User: The target is a VRR-NUC domain-containing protein, with this sequence: MERERDIEKYLKAQVEEMGGLFMKFVSPGNDGVPDRIAIMPGGHVWFVELKTSKGRTTAIQEWQIEQLKKRDVPAIVVKGMIGARVFIETLRDEQDGLL

The starting nanobody, numbered sequentially along its chain like the target, is: QVQLVESGGGLVQAGGSLRLSCAASGFTFIILLTGWYRQAPGKQRELVAAIFRNGSIHYADFVKGRFTISRGNAKNTVYLQMNSLSVEDTAVYYCATLTLDPTTRRESEYWGQGTQVTVSS

Predicted starting complex, target first:
Amino acid sequence: MERERDIEKYLKAQVEEMGGLFMKFVSPGNDGVPDRIAIMPGGHVWFVELKTSKGRTTAIQEWQIEQLKKRDVPAIVVKGMIGARVFIETLRDEQDGLL
Amino acid sequence: QVQLVESGGGLVQAGGSLRLSCAASGFTFIILLTGWYRQAPGKQRELVAAIFRNGSIHYADFVKGRFTISRGNAKNTVYLQMNSLSVEDTAVYYCATLTLDPTTRRESEYWGQGTQVTVSS
């Protein structure tokens, strides 16, 4: 069974291997903010809403992600291990200057 | 204009094979993932296979070695070779991509219209 904690563990290990930080994010009073932040060498920051493959974003979570995107702040919904692999590949491409 | 066009579906006898194609056009963004999904009547849409930007591949457990996803040399076309088909594989098969605008870092999801695969016993 796919569990969010296993996906998070994978993400944290991969981000740290790349020299980054993968942290929980909490903003009291601001419902639906992404619950993780990836801080990468070079000053690249990504907000991450983590879900299992079966998980769904709520309307308020989608709104918060769009507010970040409108301000050119990267924000992504990572769904399942497939989404996590996509995200890590994206971070590697960014680090290598391929984005 | 972003477009995904599936082809290769049809009617095939159990044990037979089909090759699905997904042709992509109009993309100016980075393609992060291309996948094949299917939906049978009365069921939820489910992932069949995906190919990542770096070329790595994922198959759903039910594929059991019967299907192969691949990408054409020009990388604008993704294929699904489906062998040893059974009636349980009858479904509409959809191609989908996840893309990233490298400037704004906005992701977008695009879907084709679907191609019917019908497996007769």

All structures and binding outcomes here are computed rather than measured.

Give a verdict on L33K with L100T: tighter, looser, or same binding?

Reply: Much looser, by prediction. In the starting binder, L33 in CDR1 rests on target V86 and L100 in CDR3 on target L99. The variant cannot be placed reliably, so its contacts are unknown. Putting charged or polar groups against these hydrophobic residues is a plausible cost, though neither substitution is isolated. The starting design remains the baseline.

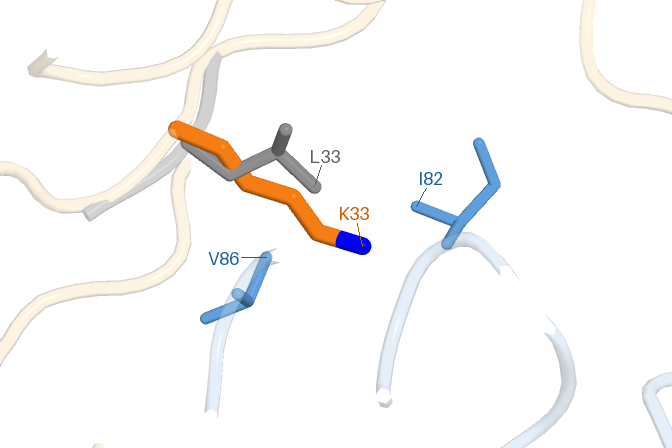
L33K is overlaid on the earlier pose near target I82 and V86, with the old side chain gray, the new one orange and target residues blue. These views use one predicted model apiece and draw its polar contacts as dashes; the text goes by what most predictions agree on, which may be fewer bonds.

User: Evaluate R106K: better binder, worse binder, or equivalent?

Reply: A worse binder in the prediction, so R106 stays. This CDR3 arginine forms a salt bridge with target E66 and lies against target K69. Lysine keeps the charge but may not reproduce the geometry of arginine's broad, flat tip. That is tentative, because the variant has no dependable pose.

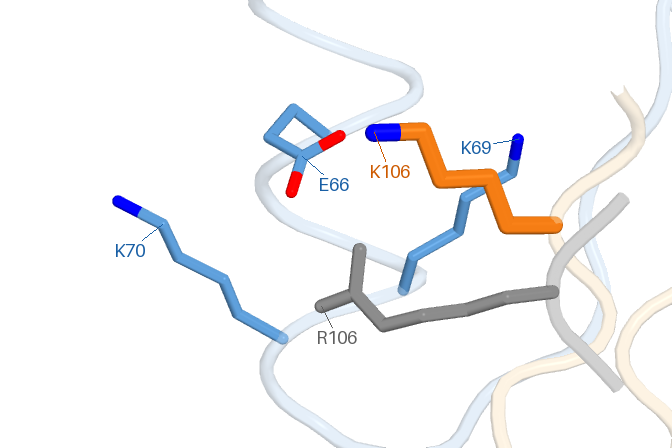
R106K is shown with target E66, K69 and K70.

User: I'm tempted to drop N54D from the panel. Would that mean missing a better binder?

Reply: No, drop it; predicted binding declines sharply. N54 in CDR2 sits against target E89 and makes a backbone hydrogen bond to it. Aspartate has nearly the same shape but would bring a negative charge beside that glutamate. Repulsion is a reasonable guess, although the variant's placement is uncertain.

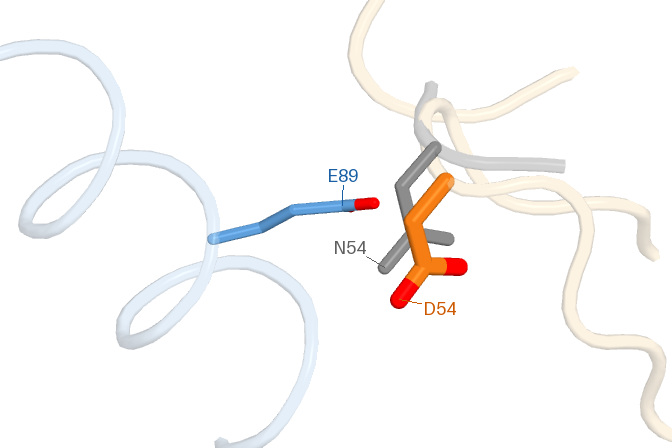
N54D is shown beside target E89.

User: What is the verdict on I30Y: tighter, looser, or the same?

Reply: Tighter, as modelled. I30 in CDR1 touches target L99. Tyrosine keeps that contact and adds a hydrogen bond to target D93, which may outweigh binder R53 losing its packing against target E89. I30Y joins the baseline.

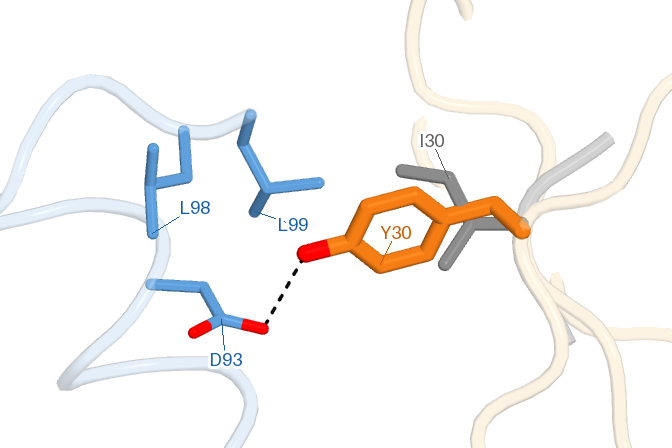
I30Y is shown with target D93, L98 and L99.

User: Is the design with L32Y and R53K better, worse, or equivalent?

Reply: A better predicted binder, and both substitutions carry forward. In CDR1, L32 meets only target V86, whereas tyrosine lies along the target helix across V86, E89, T90 and D93 and hydrogen bonds to D93. In CDR2, K53 preserves the salt bridge to target D93 and adds packing against E89. Binder S56 also picks up a hydrogen bond to target R85. The tyrosine's wider coverage is an attractive explanation, but this design cannot divide the credit.

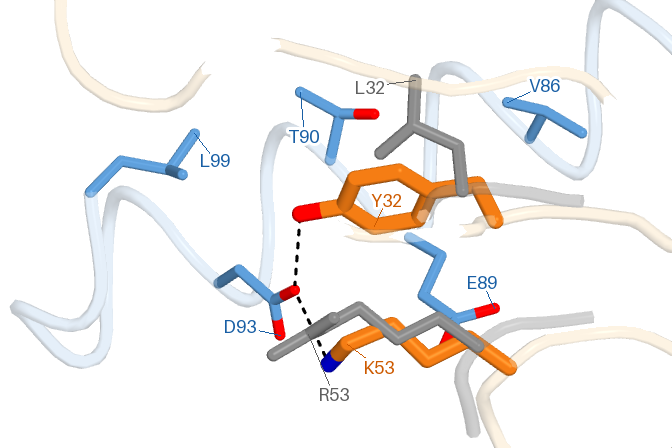
L32Y and R53K are shown with target V86, E89, T90 and D93.

User: Would skipping N54T with R106T mean missing a better binder?

Reply: No, skip it; computed binding falls steeply. T54 still touches target E89 and hydrogen bonds to it, but T106 gives up the salt bridge to target E66 and only grazes K69. Binder F52 gains contact with target E89 while K53 loses it, and the bond from S56 to target R85 disappears. The cost could come from either loop.

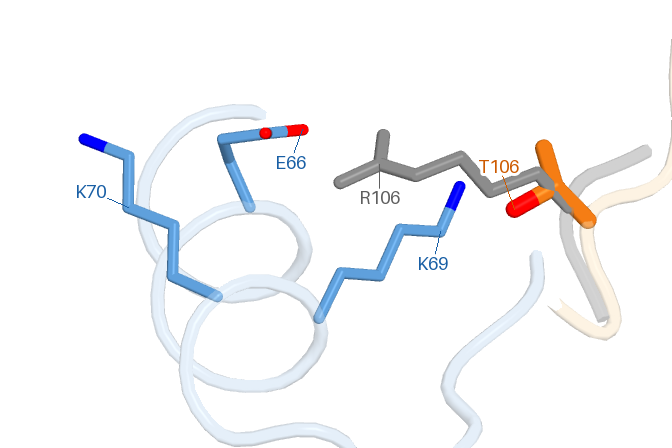
R106T is shown with target E66, K69 and K70.

User: Give a verdict on H58L: tighter, looser, or the same?

Reply: Far looser in the prediction, so H58 stays. Both histidine and leucine at this CDR2 position lie against target I82, and the contacts do not explain the drop. A hydrophobic neighbour is no guarantee that a more hydrophobic side chain will help.

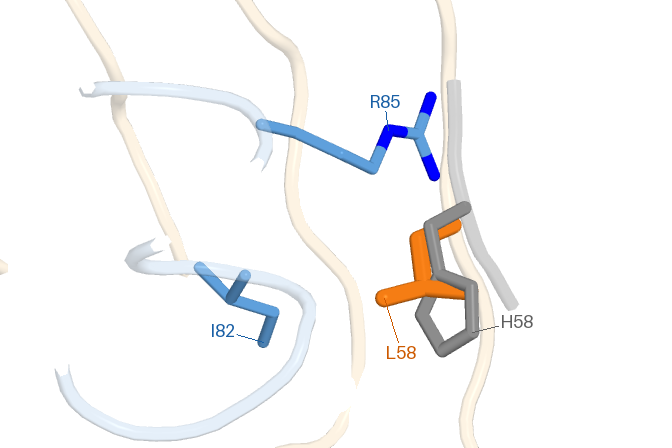
H58L is shown beside target I82 and R85.

User: Evaluate K53N with R106N: better, worse, or equivalent?

Reply: It is expected to be a much worse binder, and the baseline holds. K53 pairs with target D93 and R106 with target E66. Short, neutral asparagines can form neither salt bridge, which may explain the result, but there is no trustworthy pose to show what they do instead.

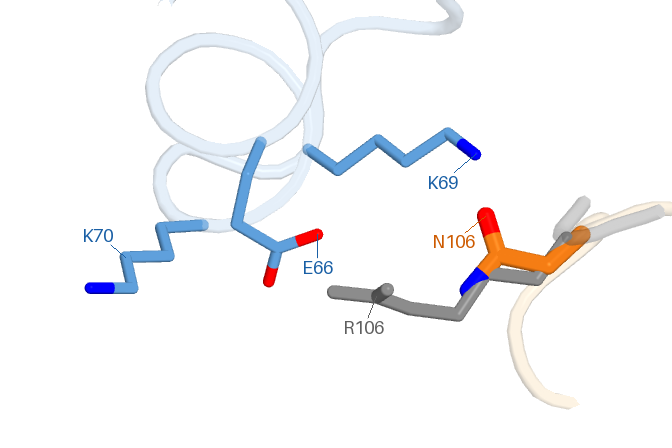
R106N is overlaid on the earlier pose near target E66, K69 and K70.

User: If I leave out Y30L with Y32K, do I miss a better binder?

Reply: No, leave it out; modelled binding is far weaker. In the current baseline, Y30 rests on target L99 and hydrogen bonds to the backbone of target L98, while L30 just brushes L99. K32 keeps contact with target V86 and T90, hydrogen bonds to T90 and forms a salt bridge with D93, but loses the ring's packing on E89 and D93. Elsewhere, the binder's own L98 meets target V86, and P102 meets target L99. These additions apparently cannot make up for the tyrosines.

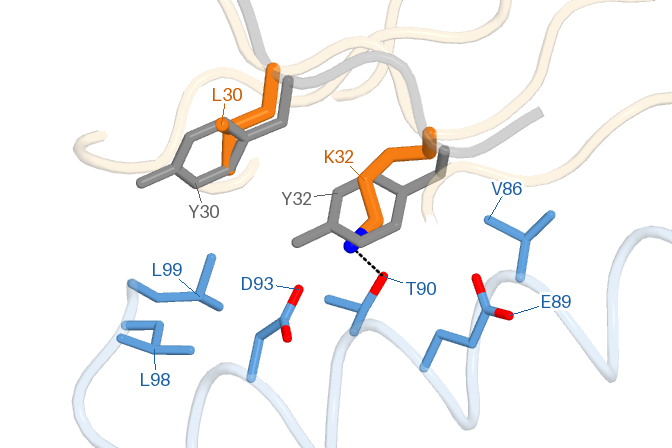
Y32K and Y30L are shown with target V86, E89, T90, D93, L98 and L99.

User: Your verdict on L98Q with E107Y: tighter, looser, or the same?

Reply: Tighter, by prediction, and both CDR3 substitutions enter the baseline. Binder residue 98 hardly reaches target V86 as either leucine or glutamine. E107 touches target I76 and forms a salt bridge with K69; tyrosine gives up that bridge, keeps I76, extends to V86 and T90, and hydrogen bonds to T90. Binder P102 gains contact with target L99, while R106 loses its bridge to target E66. A ring tipped with a hydroxyl seems to suit this largely nonpolar patch, though Q98 may contribute too.

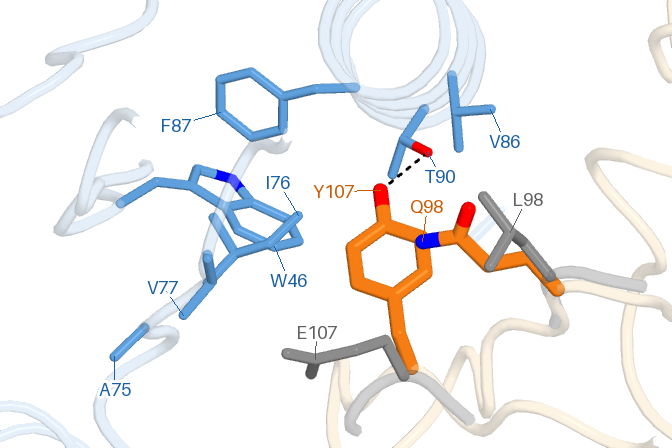
E107Y and L98Q are shown with target residues including W46, I76, V86 and T90.

User: How does Y32W with Y107E compare: better, worse, or equivalent?

Reply: Much worse in predicted binding, so both tyrosines stay. Each lies against target V86 and T90, with Y32 hydrogen bonding to D93 and Y107 to T90. Tryptophan is bulkier and lacks the hydroxyl, while glutamate replaces a ring with a charge. Either could hurt, and the variant's position is too uncertain to interpret.

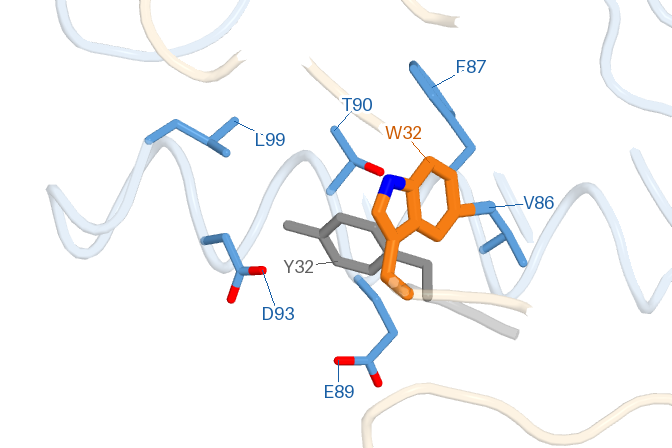
Y32W is shown with target residues including V86, E89, T90 and D93.

User: I'm tempted to drop Y32K with F52L. Would I lose a better binder?

Reply: No, drop it; expected binding declines greatly. K32 retains only target T90 from the tyrosine's footprint. In CDR2, F52 covers target I82, R85 and V86, whereas leucine touches V86 and E89. Binder N54 gains a hydrogen bond to target E89, but S56 and R106 lose theirs to target R85 and K69, and P102 leaves target L99. Removing both rings may unsettle the wider interface.

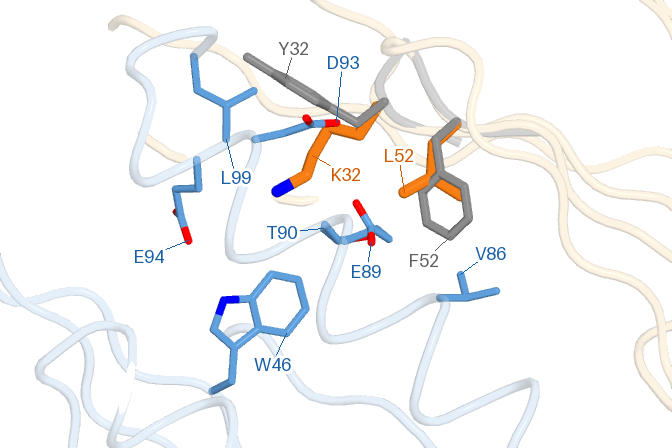
Y32K and F52L are shown near target V86, E89, T90 and D93, with the old binder overlaid on the new pose.

User: Give a verdict on Y30I with L100I: tighter, looser, or the same?

Reply: About the same, as computed, so the baseline is unchanged. I30 loses the hydrogen bond to the backbone of target L98 and only skims L98 and L99. I100 keeps leucine's contacts with target T90 and L99 and adds W46. Backbone hydrogen bonds appear between binder R105 and target L99 and between Y107 and target K69, while Y32, K53 and P102 lose packing on target V86, E89 and L99, respectively. The gains and losses may cancel.

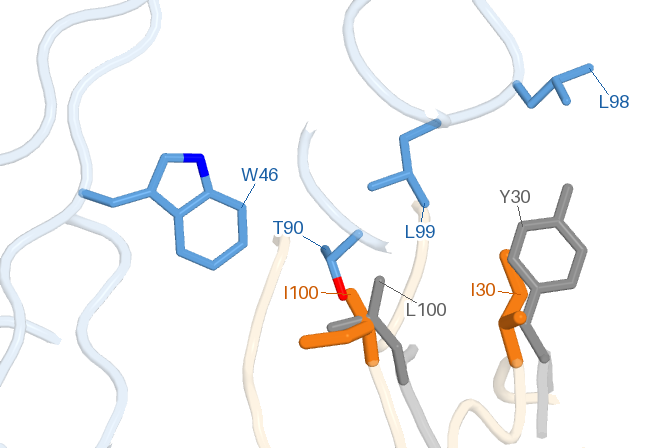
L100I and Y30I are shown with target W46, T90, L98 and L99.

User: Evaluate Y32K alone: better, worse, or equivalent?

Reply: A far worse binder by prediction, and Y32 stays. No reliable pose emerges, but this design isolates the substitution: lysine here is enough to cause a large loss. A flexible, charged chain probably cannot replace a flat ring lying along the target helix from V86 to D93.

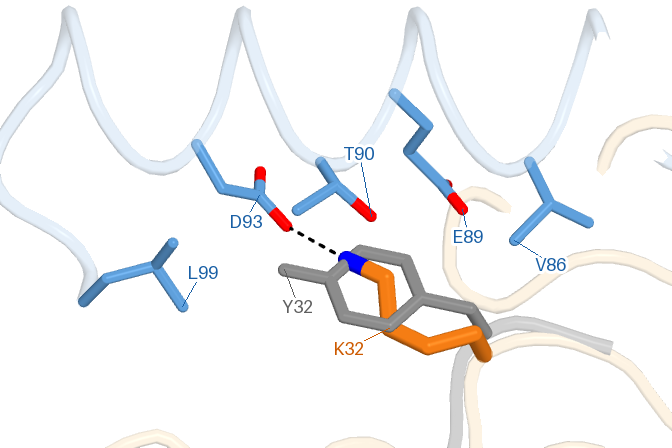
Y32K is shown with target V86, E89, T90, D93 and L99.

User: Would omitting Y32V mean missing a better binder?

Reply: No, omit it; predicted binding drops heavily. Valine reaches only target V86, giving up E89, T90 and D93. Binder K53 also loses its packing on target E89 and S56 its bond to target R85, although R105 gains packing and a hydrogen bond with target H44. Hydrophobicity alone seems insufficient at position 32 without tyrosine's reach and hydroxyl.

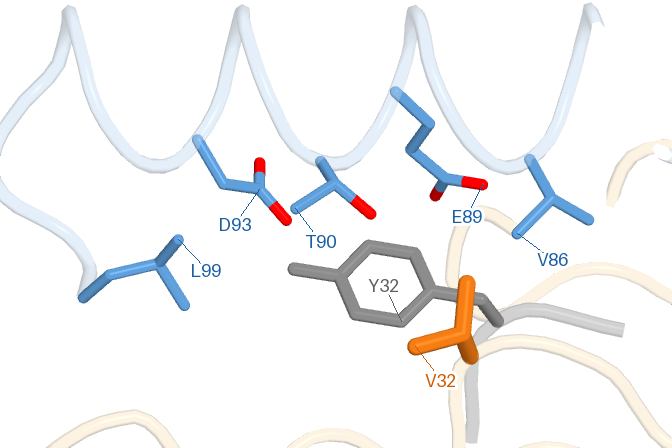
Y32V is shown with target V86, E89, T90, D93 and L99.

User: And N54K: tighter, looser, or the same?

Reply: Much looser, as modelled, so N54 stays. Lysine still touches target E89 and adds a salt bridge to D93, but the backbone hydrogen bond to E89 goes, as does neighbouring K53's packing there. Since aspartate also fares badly, this position may depend on asparagine's particular fit more than on charge.

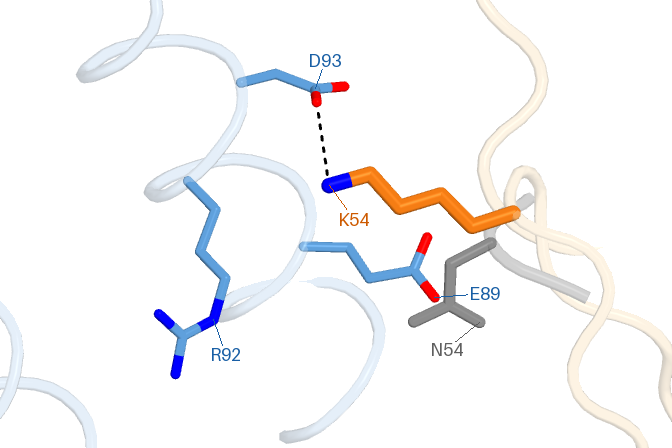
N54K is shown with target E89, R92 and D93.

User: Evaluate Y30I alone: better, worse, or equivalent?

Reply: A better binder in the prediction, and it becomes the baseline. Y30 rests on target L99 and bonds to the backbone of target L98, while isoleucine scarcely touches either, so the contacts do not explain the gain. Tyrosine wins in the starting background, which suggests that the preference depends on the surrounding substitutions. The even result for Y30I with L100I also suggests that L100I offsets this benefit.

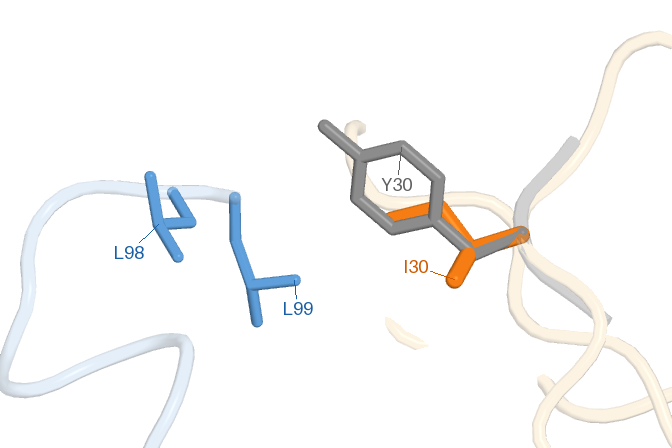
Y30I is shown beside target L98 and L99.

User: If I drop R106E from the panel, do I miss a better binder?

Reply: No, it is predicted to bind about the same, and R106 stays. Arginine lies against target K69 and hydrogen bonds to its backbone; glutamate keeps only the packing. Tolerating a charge reversal contrasts with the cost of R106K in the starting design. Perhaps the position matters less now that the baseline lacks the salt bridge to target E66.

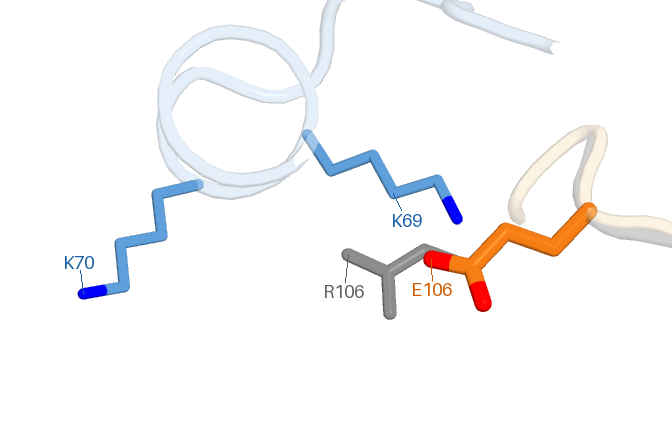
R106E is shown beside target K69 and K70.

User: Which design is best overall?

Reply: The one carrying L32Y, R53K, L98Q and E107Y, with position 30 back at isoleucine. Its predicted binding is far better than the starting design's, and its interface is modelled with confidence.

Its sequence is: QVQLVESGGGLVQAGGSLRLSCAASGFTFIIYLTGWYRQAPGKQRELVAAIFKNGSIHYADFVKGRFTISRGNAKNTVYLQMNSLSVEDTAVYYCATQTLDPTTRRYSEYWGQGTQVTVSS

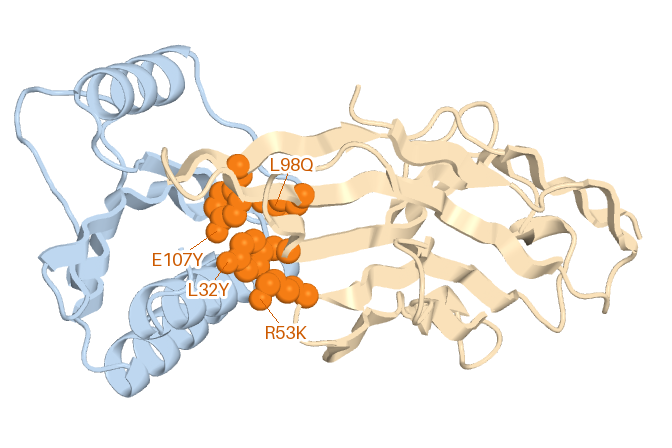
The whole final complex is shown with the target pale blue, the binder pale orange and side chains that differ from the start as orange spheres.

User: What does this target want from a binder?

Reply: The predictions favor aromatic coverage of the target's helical surface from I82 to D93. Binder Y32 has the clearest support, combining broad packing with a hydrogen bond to target D93. Y107, reaching target I76, V86 and T90, and F52, over I82, R85 and V86, fit the same theme, though their evidence comes from paired substitutions.

Around those rings, they favor asparagine at 54 against target E89, histidine at 58 against target I82, and probably a positive side chain at 53 for target D93. Binder L33 and L100 supply hydrophobic packing. R105 contacts target W46, P74 and L99 and pairs with E94, though no substitution tests it. Preferences at binder positions 30 and 106 appear to depend on the rest of the design.

The predictions argue against lysine or valine at 32, aspartate or lysine at 54, leucine at 58, and making 33 and 100 polar together. Although the target helix carries acidic residues, designs that gain a salt bridge there at the expense of existing packing and hydrogen bonds are predicted to bind much more weakly.